User: The target is antibiotic biosynthesis monooxygenase.

Target sequence: MATVINRLTVTGDAEEFERILGKITEYMSAQPGFLGHTLYRSRRNPKVYVEIAHWASAEQHRAAMQGDGFRSQVKLLGAHAVPEPDVFVEVESSGRHADGDSGKAESQGGPVAEPVTR

Starting minibinder: QLKELLKKLKKYLSEKEIEEILETAEEFFEEFKKAGKTPEEAIEFLKGIYYPMFDDPKHKDLFADVLEEFLKEKEKKKQ

In silico complex, binder last:
Amino acid sequence: MATVINRLTVTGDAEEFERILGKITEYMSAQPGFLGHTLYRSRRNPKVYVEIAHWASAEQHRAAMQGDGFRSQVKLLGAHAVPEPDVFVEVESSGRHADGDSGKAESQGGPVAEPVTR
Amino acid sequence: QLKELLKKLKKYLSEKEIEEILETAEEFFEEFKKAGKTPEEAIEFLKGIYYPMFDDPKHKDLFADVLEEFLKEKEKKKQ
């Protein structure tokens, strides 16, 4: 799984920026390997946004970026924002502990060898 | 410079794929300049767009270098 985190600083029209980014999201959400996307805006500096997107692989993200749906909108985006994208790997995830509750009964007695969690 | 960088990049990507990506990047470069970005701003923007296209750190940095040198040469030729 590849996580793309893109910090964007709006330099042009914020309404136009959000509209263009929405079209990119519409395109990306239809591509193989897309898992999800969230867009945040900084409360302290409302010109700064952070986009977080999850892909099944970096290769699938790369293929999606070559399509016309992305390329056409990126040409428009450059007038309104400066992106700082990067690709991250997940180090830790916390939540409702559906994965974190490994049953001791399955680990078999004695000094318990903890199963490798995902 | 560019020639040596391209030779290294060809170990990981086909010549055809490299050419297609660079032609697309040049199109973006010209559009961003028309939209008011300086050549330097446009190059940095494009490096940011293409950096996530690769997951191997060596390929990411190598491609960013190729892109920068390619676009700088294109800008020089327009004089």
């Amino acid at each position: 799984m590849a996580t793309v985190i893109n910090r964007l600083t709006v330099t042009g029209d914020a309404e136009e920026f959000e509209r263009i980014l929405g079209k990119i999201t519409e395109y990306m959400s239809a591509q193989p390997g897309f898992l999800g996307h969230t867009l945040y805006r900084s409360r302290r500096n409302p010109k700064v946004y952070v986009e977080i997107a999850h892909w099944a692989s970096a290769e699938q993200h790369r293929a999606a970026m070559q399509g016309d749906g992305f390329r056409s909108q990126v040409k428009l985006l450059g007038a309104h924002a400066v992106p700082e994208p990067d690709v991250f790997v997940e180090v830790e995830s916390s939540g409702r502990h559906a994965d974190g509750d490994s049953g001791k009964a399955e680990s078999q007695g004695g000094p318990v060898a903890e199963p490798v969690t995902r | 410079q560019l020639k040596e960088l391209l030779k290294k990049l060809k170990k990981y990507l086909s010549e055809k794929e490299i050419e297609e990506i660079l032609e697309t990047a040049e199109e973006f470069f010209e559009e961003f300049k028309k939209a008011g970005k300086t050549p330097e701003e446009a190059i940095e923007f494009l490096k940011g767009i293409y950096y996530p296209m690769f997951d191997d750190p060596k390929h990411k940095d190598l491609f960013a270098d190729v892109l920068e040198e390619f676009l700088k040469e294109k800008e020089k030729k327009k004089q």

Advisor: All structures and binding effects discussed here come from computation, not from measurement.

User: What does Glu27Asp + Met53His do to the binder?

Advisor: Predicted binding stays about the same. Asp27, in helix 2, keeps the salt bridge to the target's Lys75 despite its shorter reach. In a binder loop, His53 still hydrogen-bonds to the target's Arg62, as methionine's backbone did, but loses the contact with Met65. The starting design remains the running best.

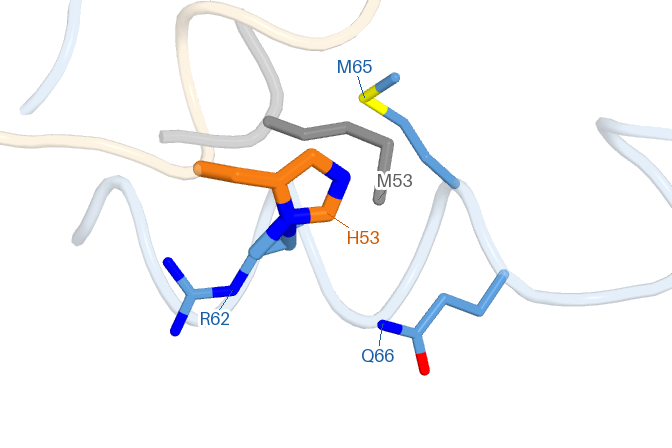
Met53His near the target's Arg62, Met65 and Gln66, with the old side chain gray, the new one orange and target residues blue. Here and below, any dashes link polar atoms that lie close in one sampled model; the text counts only contacts that most of the models share.

User: What about Phe28Ala in helix 2?

Advisor: This design is predicted to bind more tightly. Phenylalanine lay against the target's Arg71, Val74 and Lys75, while alanine reaches only Lys75. The binder shifts, and its Phe45 gains the target's Val74 and Leu77, suggesting that the bulky ring kept it from settling into a better position. This becomes the running best.

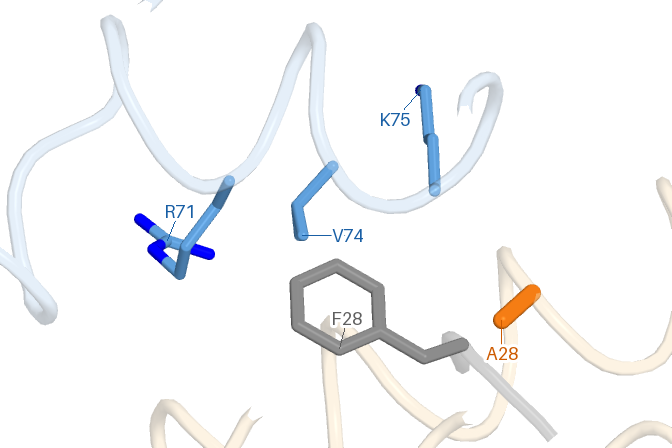
Phe28Ala beside the target's Arg71, Val74 and Lys75.

User: And Phe45Ser + Asp55Asn on that background?

Advisor: The modelled interface deteriorates. Phe45, in helix 3, covered a nonpolar target patch of Val74, Leu77, Gly78 and Pro83, whereas serine only grazes Val82. Loop residue 55 goes from no consistent contact to brushing the target's Ala58 and Val87. Uncovering the patch is the likelier cause, though the substitutions are not separated. Neither is kept.

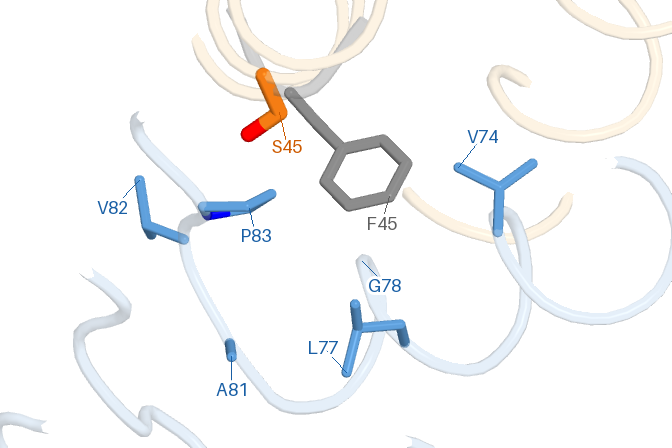
Phe45Ser with the target's Val74, Leu77, Gly78 and Pro83.

User: How does Glu31Trp fare?

Advisor: It is expected to be a much weaker binder. Glu31, in helix 2, rested against the target's Lys75 and Leu76, and with tryptophan there the binder cannot be placed reliably. A rigid ring may fit poorly where a flexible acid sat near a positive charge. Glutamate stays.

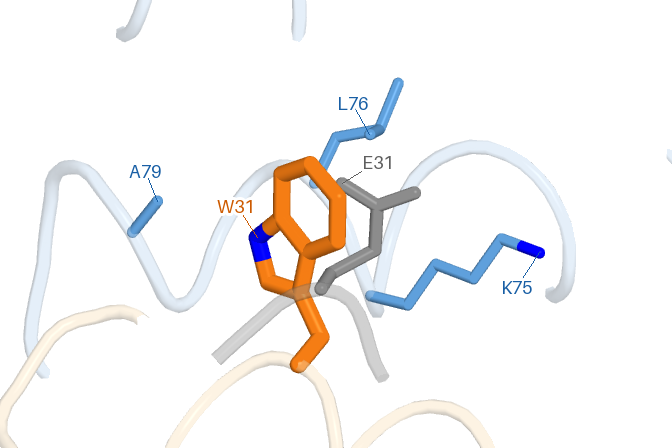
Glu31Trp near the target's Lys75, Leu76 and Ala79.

User: What happens with Met53His by itself?

Advisor: There is no appreciable change in predicted binding. Histidine keeps methionine's contacts with the target's Arg62 and Met65 and adds a hydrogen bond to Gln66, while the binder's Thr24 loses Arg71. An added hydrogen bond need not bring a net gain, and the running best stands.

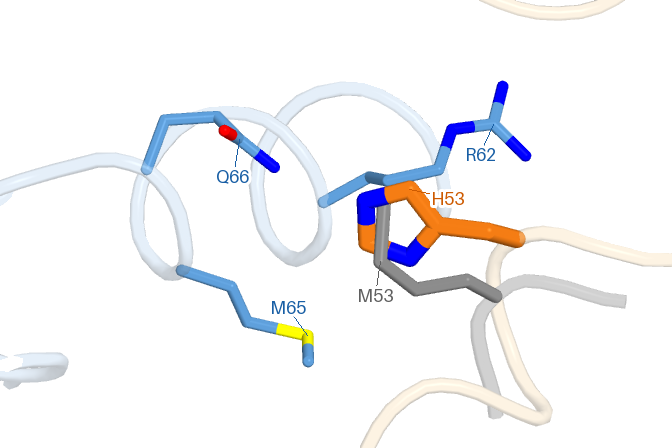
Met53His alongside the target's Arg62, Met65 and Gln66.

User: What about Ile49Trp in helix 3?

Advisor: The design is predicted to bind more weakly. Isoleucine nestled against the target's Phe70, Val74 and Pro83, while the tryptophan variant has no dependable binding position. Both residues are hydrophobic, so size or shape is the probable obstacle. Ile49 is retained.

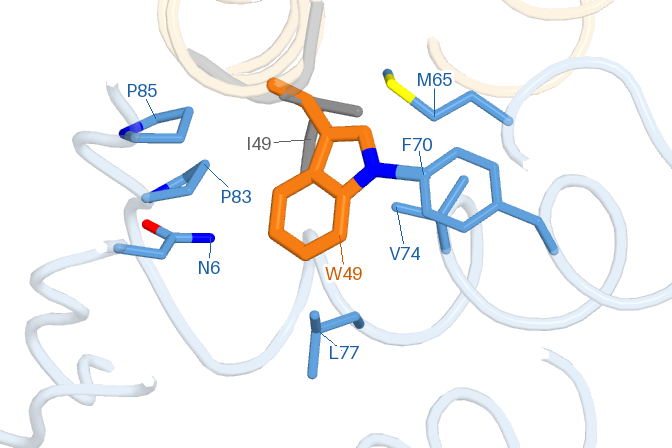
Ile49Trp among target residues including Phe70, Val74 and Pro83.

User: What comes of Glu20Arg + Phe45His?

Advisor: The modelled interface is about as good as before. In helix 2, Glu20 touched the target's Arg71; arginine adds a salt bridge to Asp68 and a backbone hydrogen bond to Arg71, but brings two positive charges close together. His45 still covers the target's Leu77, Gly78 and Pro83, and hydrogen-bonds to the backbone of Val74. A ring may preserve much of what phenylalanine provides, although opposing effects could be cancelling. The pair is not carried forward.

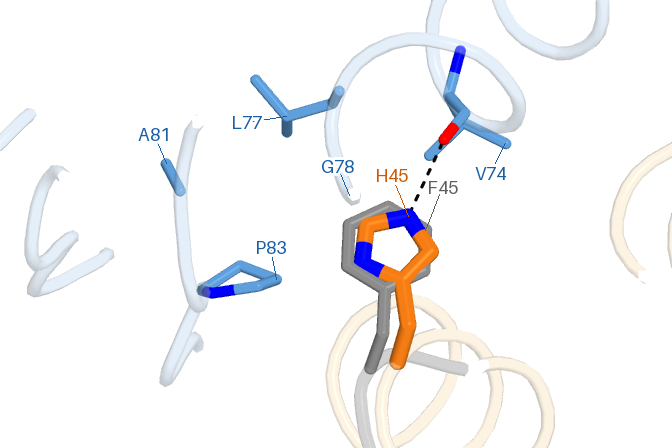
Phe45His facing the target's Val74, Leu77, Gly78 and Pro83.

User: And Glu23Asp, also in helix 2?

Advisor: Predicted binding is essentially unchanged. Glutamate formed a salt bridge with the target's Arg71, which the shorter aspartate only just reaches. That bridge seems to contribute little, as is common for charge pairs exposed to water. The running best keeps Glu23.

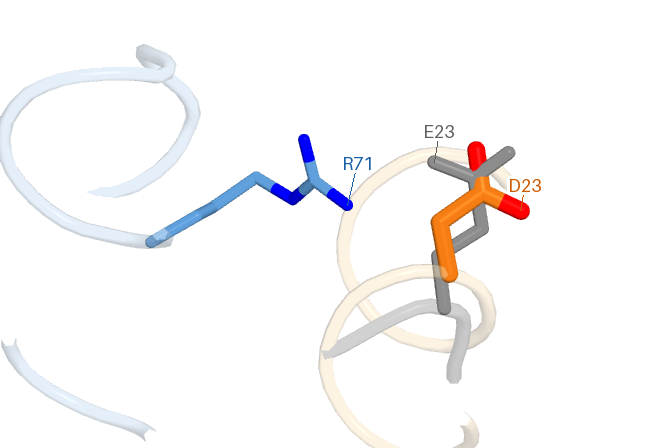
Glu23Asp next to the target's Arg71.

User: What does Glu31Tyr do?

Advisor: The modelled interface deteriorates sharply. Glutamate's contacts with the target's Lys75 and Leu76 give way to a complex with no trustworthy arrangement. Tryptophan did the same, so this site appears to suit large aromatics poorly, whether through their bulk or the loss of negative charge. The substitution is dropped.

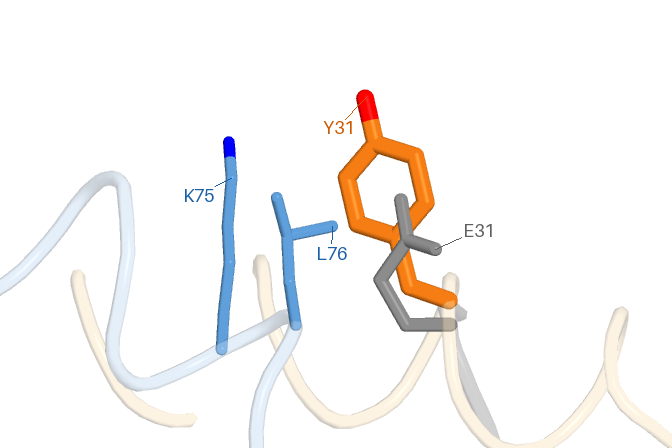
Glu31Tyr laid onto the earlier design's pose, near the target's Lys75 and Leu76.

User: How about Glu20Asn?

Advisor: This is expected to be a stronger binder. Asparagine keeps glutamate's contact with the target's Arg71 and adds a hydrogen bond to Gln66, although the binder's Thr24 loses touch with Arg71. A short, neutral amide can both donate and accept hydrogen bonds, which plausibly suits this polar spot. Asn20 joins Ala28 in the running best.

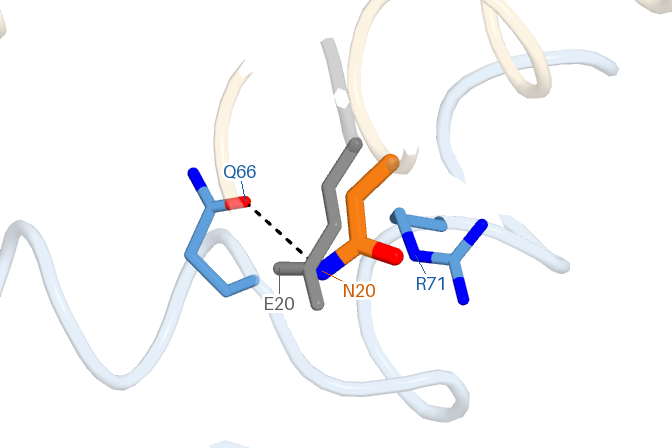
Glu20Asn with the target's Gln66 and Arg71.

User: What is the effect of Leu13Asp + Phe32Gln?

Advisor: Together they are predicted to make the design bind more weakly. Loop residue 13 loses its faint contact with the target's Arg62, and the neighbouring binder Tyr12 loses a backbone hydrogen bond to it. Gln32, in helix 2, meets the target's Gly78 as phenylalanine did. Both substitutions make a hydrophobic residue polar, which could loosen the interface or the binder's own core, but their effects cannot be told apart. Both are discarded.

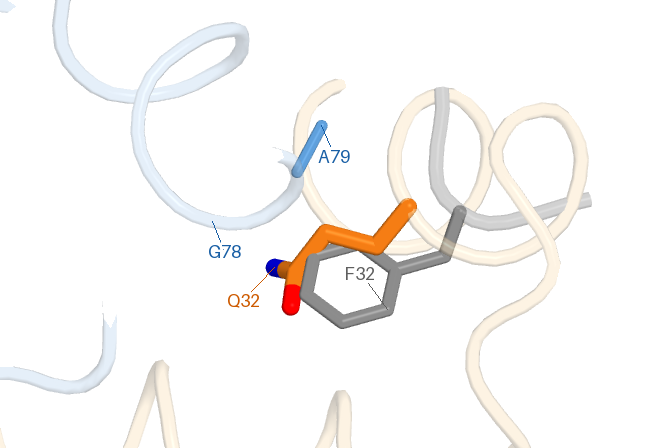
Phe32Gln beside the target's Gly78 and Ala79.

User: What does Met53His do with Asn20 present?

Advisor: Here the modelled interface improves. Histidine retains methionine's contacts with the target's Arg62 and Met65, and also leans against His61 and hydrogen-bonds to it. The binder's Pro52 gains the target's Asp86 too. This substitution made no real difference before Asn20, when it bonded to Gln66, so its value seems to depend on the surrounding design and the partner it finds. His53 enters the running best.

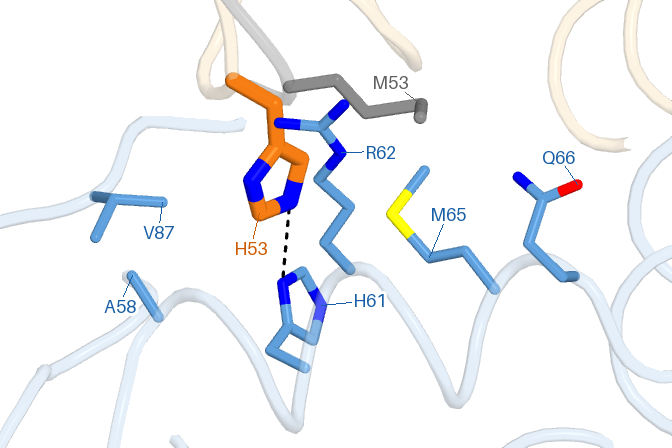
Met53His among target residues including His61, Arg62 and Met65.

User: And Glu23Leu + Phe32Tyr?

Advisor: That design is expected to be a weaker binder. Leu23 gives up the salt bridge to the target's Arg71, leaving a marginal contact. Tyr32 keeps Gly78, adds Val74 and Lys75, and hydrogen-bonds to the Val74 backbone, but the binder's Phe45 loses Val74. Since Asp23 shed the same bridge without a clear penalty, tyrosine may be displacing a useful contact, though leucine could also be responsible. The running best is unchanged.

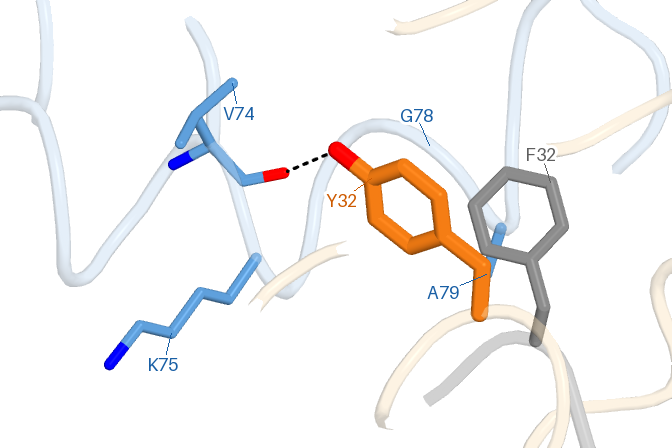
Phe32Tyr near the target's Val74, Lys75, Gly78 and Ala79.

User: What about Glu27Asp + Pro52Ile?

Advisor: Tighter binding is predicted. Asp27 preserves the salt bridge to the target's Lys75. In the loop, proline touched the target's Pro85, Asp86 and Val87; isoleucine exchanges Pro85 for Met65, while the binder's His53 lets go of His61. A branched hydrophobic side chain may fill the space between Met65 and Val87 better, but neither substitution is tested alone. Both pass into the running best.

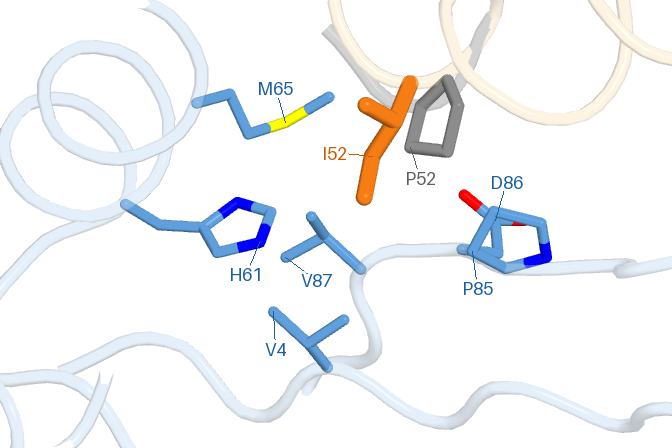
Pro52Ile with the target's Met65, Pro85, Asp86 and Val87.

User: How does Gly48Arg + Phe54Ile turn out?

Advisor: The modelled interface improves. Gly48, in helix 3, only skimmed the target's Pro83 and Pro85, whereas arginine lies along Val82 and hydrogen-bonds to the backbone of Pro83. Loop residue 54 has no lasting target contact either way. The binder's His53 regains the target's His61, though it and Ile52 lose Met65. Arginine's long reach to the target strand is the most visible explanation, but Ile54 could help indirectly. The running best takes both.

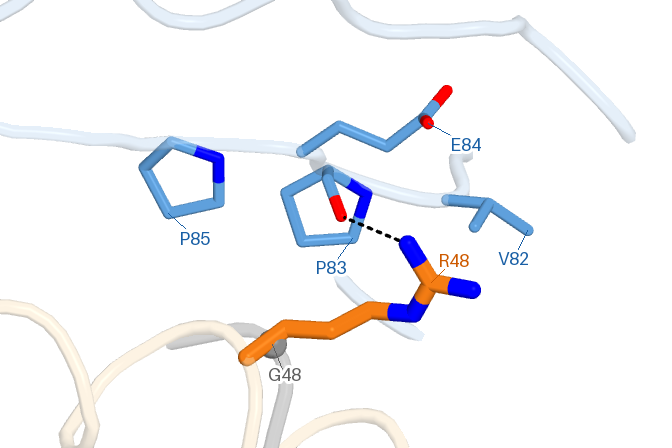
Gly48Arg along the target's Val82, Pro83, Glu84 and Pro85.

User: What about Ala42Leu in helix 3?

Advisor: It is predicted to bind more weakly. Neither alanine nor leucine makes regular contact with the target, so the contacts do not explain the decline. The larger side chain might disturb the binder's own packing. Ala42 stays.

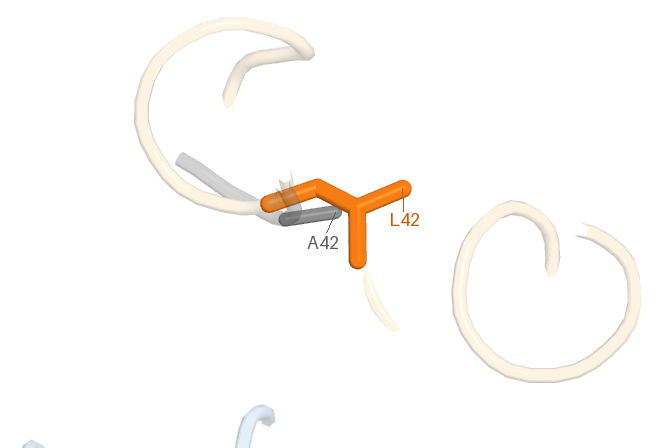
Ala42Leu, with no target residue close enough to be drawn.

User: What happens with Ala28Tyr + Ile52Val?

Advisor: A far weaker binder is expected. Alanine hardly reached the target's Lys75, while tyrosine presses against Val74 and Lys75 and hydrogen-bonds to the Lys75 backbone. Val52 touches the target's Pro85, Asp86 and Val87, just as isoleucine does in the running best. Because removing a ring from position 28 helped earlier, restoring one is the main suspect despite its extra contacts, although valine may contribute. Neither substitution is kept.

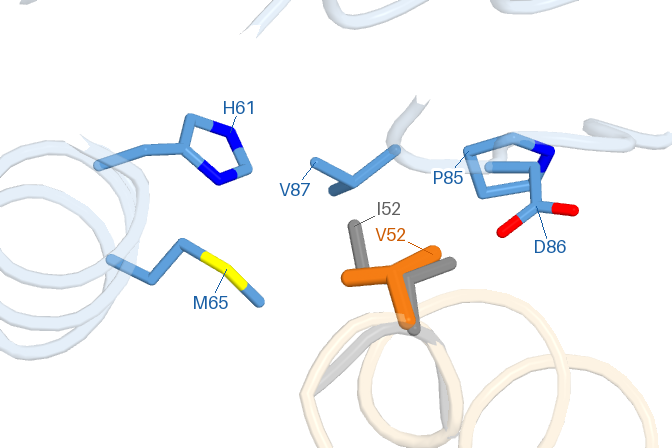
Ile52Val near the target's Pro85, Asp86 and Val87.

User: And Lys37Gln + Ile49Arg?

Advisor: Predicted binding is much weaker. Lys37, in a loop, hydrogen-bonded to the target's Thr11 and the backbone of Gly78 and touched Ala79, while Ile49 sat against Phe70, Val74 and Pro83. With both replaced, no convincing bound arrangement emerges. Putting a long, charged side chain into that nonpolar site is probably costly, and losing lysine's bonds may add to it. The running best stands.

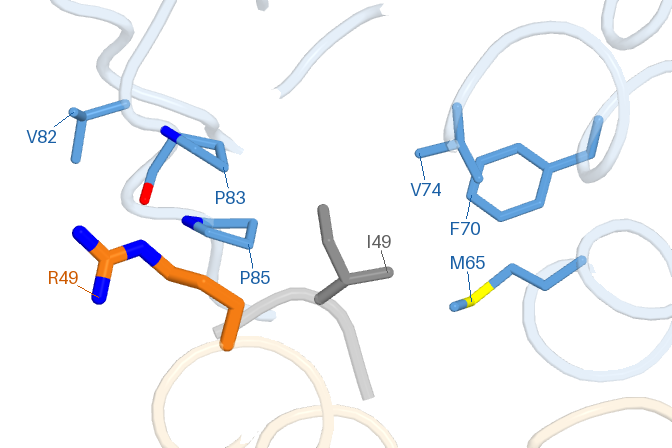
Ile49Arg laid onto the earlier design's pose, near the target's Phe70, Val74 and Pro83.

User: What does Asp61Glu in the binder's helix 4 do?

Advisor: The modelled interface is much the same. Neither acid engages the target consistently, and the substitution preserves the charge, so little difference is unsurprising. Asp61 remains.

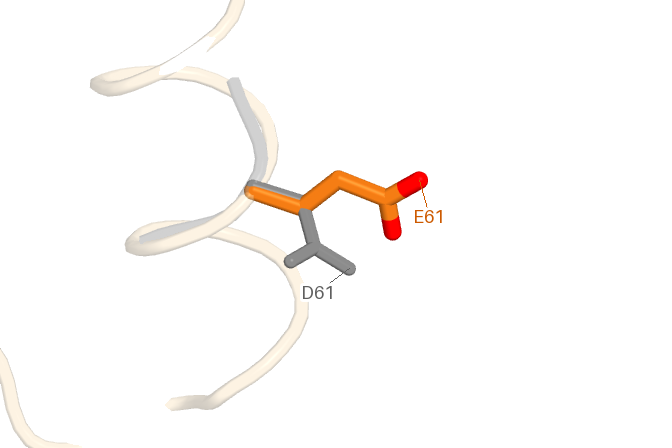
Asp61Glu, with no target residue near enough to be shown.

User: Which design is best overall, and what does this target want from a binder?

Advisor: The best carries Glu20Asn + Glu27Asp + Phe28Ala + Gly48Arg + Pro52Ile + Met53His + Phe54Ile. It is predicted to bind far more tightly than the starting design, with a confidently modelled interface.

Final sequence: QLKELLKKLKKYLSEKEIENILETAEDAFEEFKKAGKTPEEAIEFLKRIYYIHIDDPKHKDLFADVLEEFLKEKEKKKQ

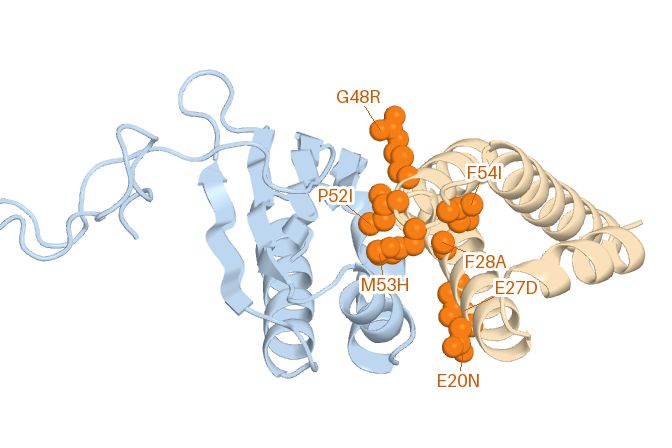
The whole final complex, with the target pale blue, the binder pale orange and side chains that differ from the start as orange spheres.

The predictions favor a hydrophobic centre, with the binder's Phe45 and Ile49 covering the target's Phe70, Val74, Leu77 and Pro83. Position 45 seems to want a ring, and position 49 a medium-sized nonpolar side chain. Nearby, Phe32 lies over the target's Gly78, and a small residue at binder position 28 appears to let the surfaces settle together.

Around that centre, they favor polar partners: the binder's Asn20 for the target's Gln66 and Arg71, an acid at 27 for Lys75, Glu31 beside Leu76, and His53 for His61. The binder's Lys37 bonds to the target's Thr11 and Gly78, while Arg48 and Ile52 follow the target strand from Val82 to Val87, though evidence for these comes only from paired substitutions.

The predictions argue against large aromatics at binder positions 28, 31 and 49, and against leucine at 42. Less certainly, they disfavor serine at 45, arginine at 49, and glutamine or tyrosine at 32. Extra contacts alone are a poor guide, since how well the binder seats against this target appears to matter more.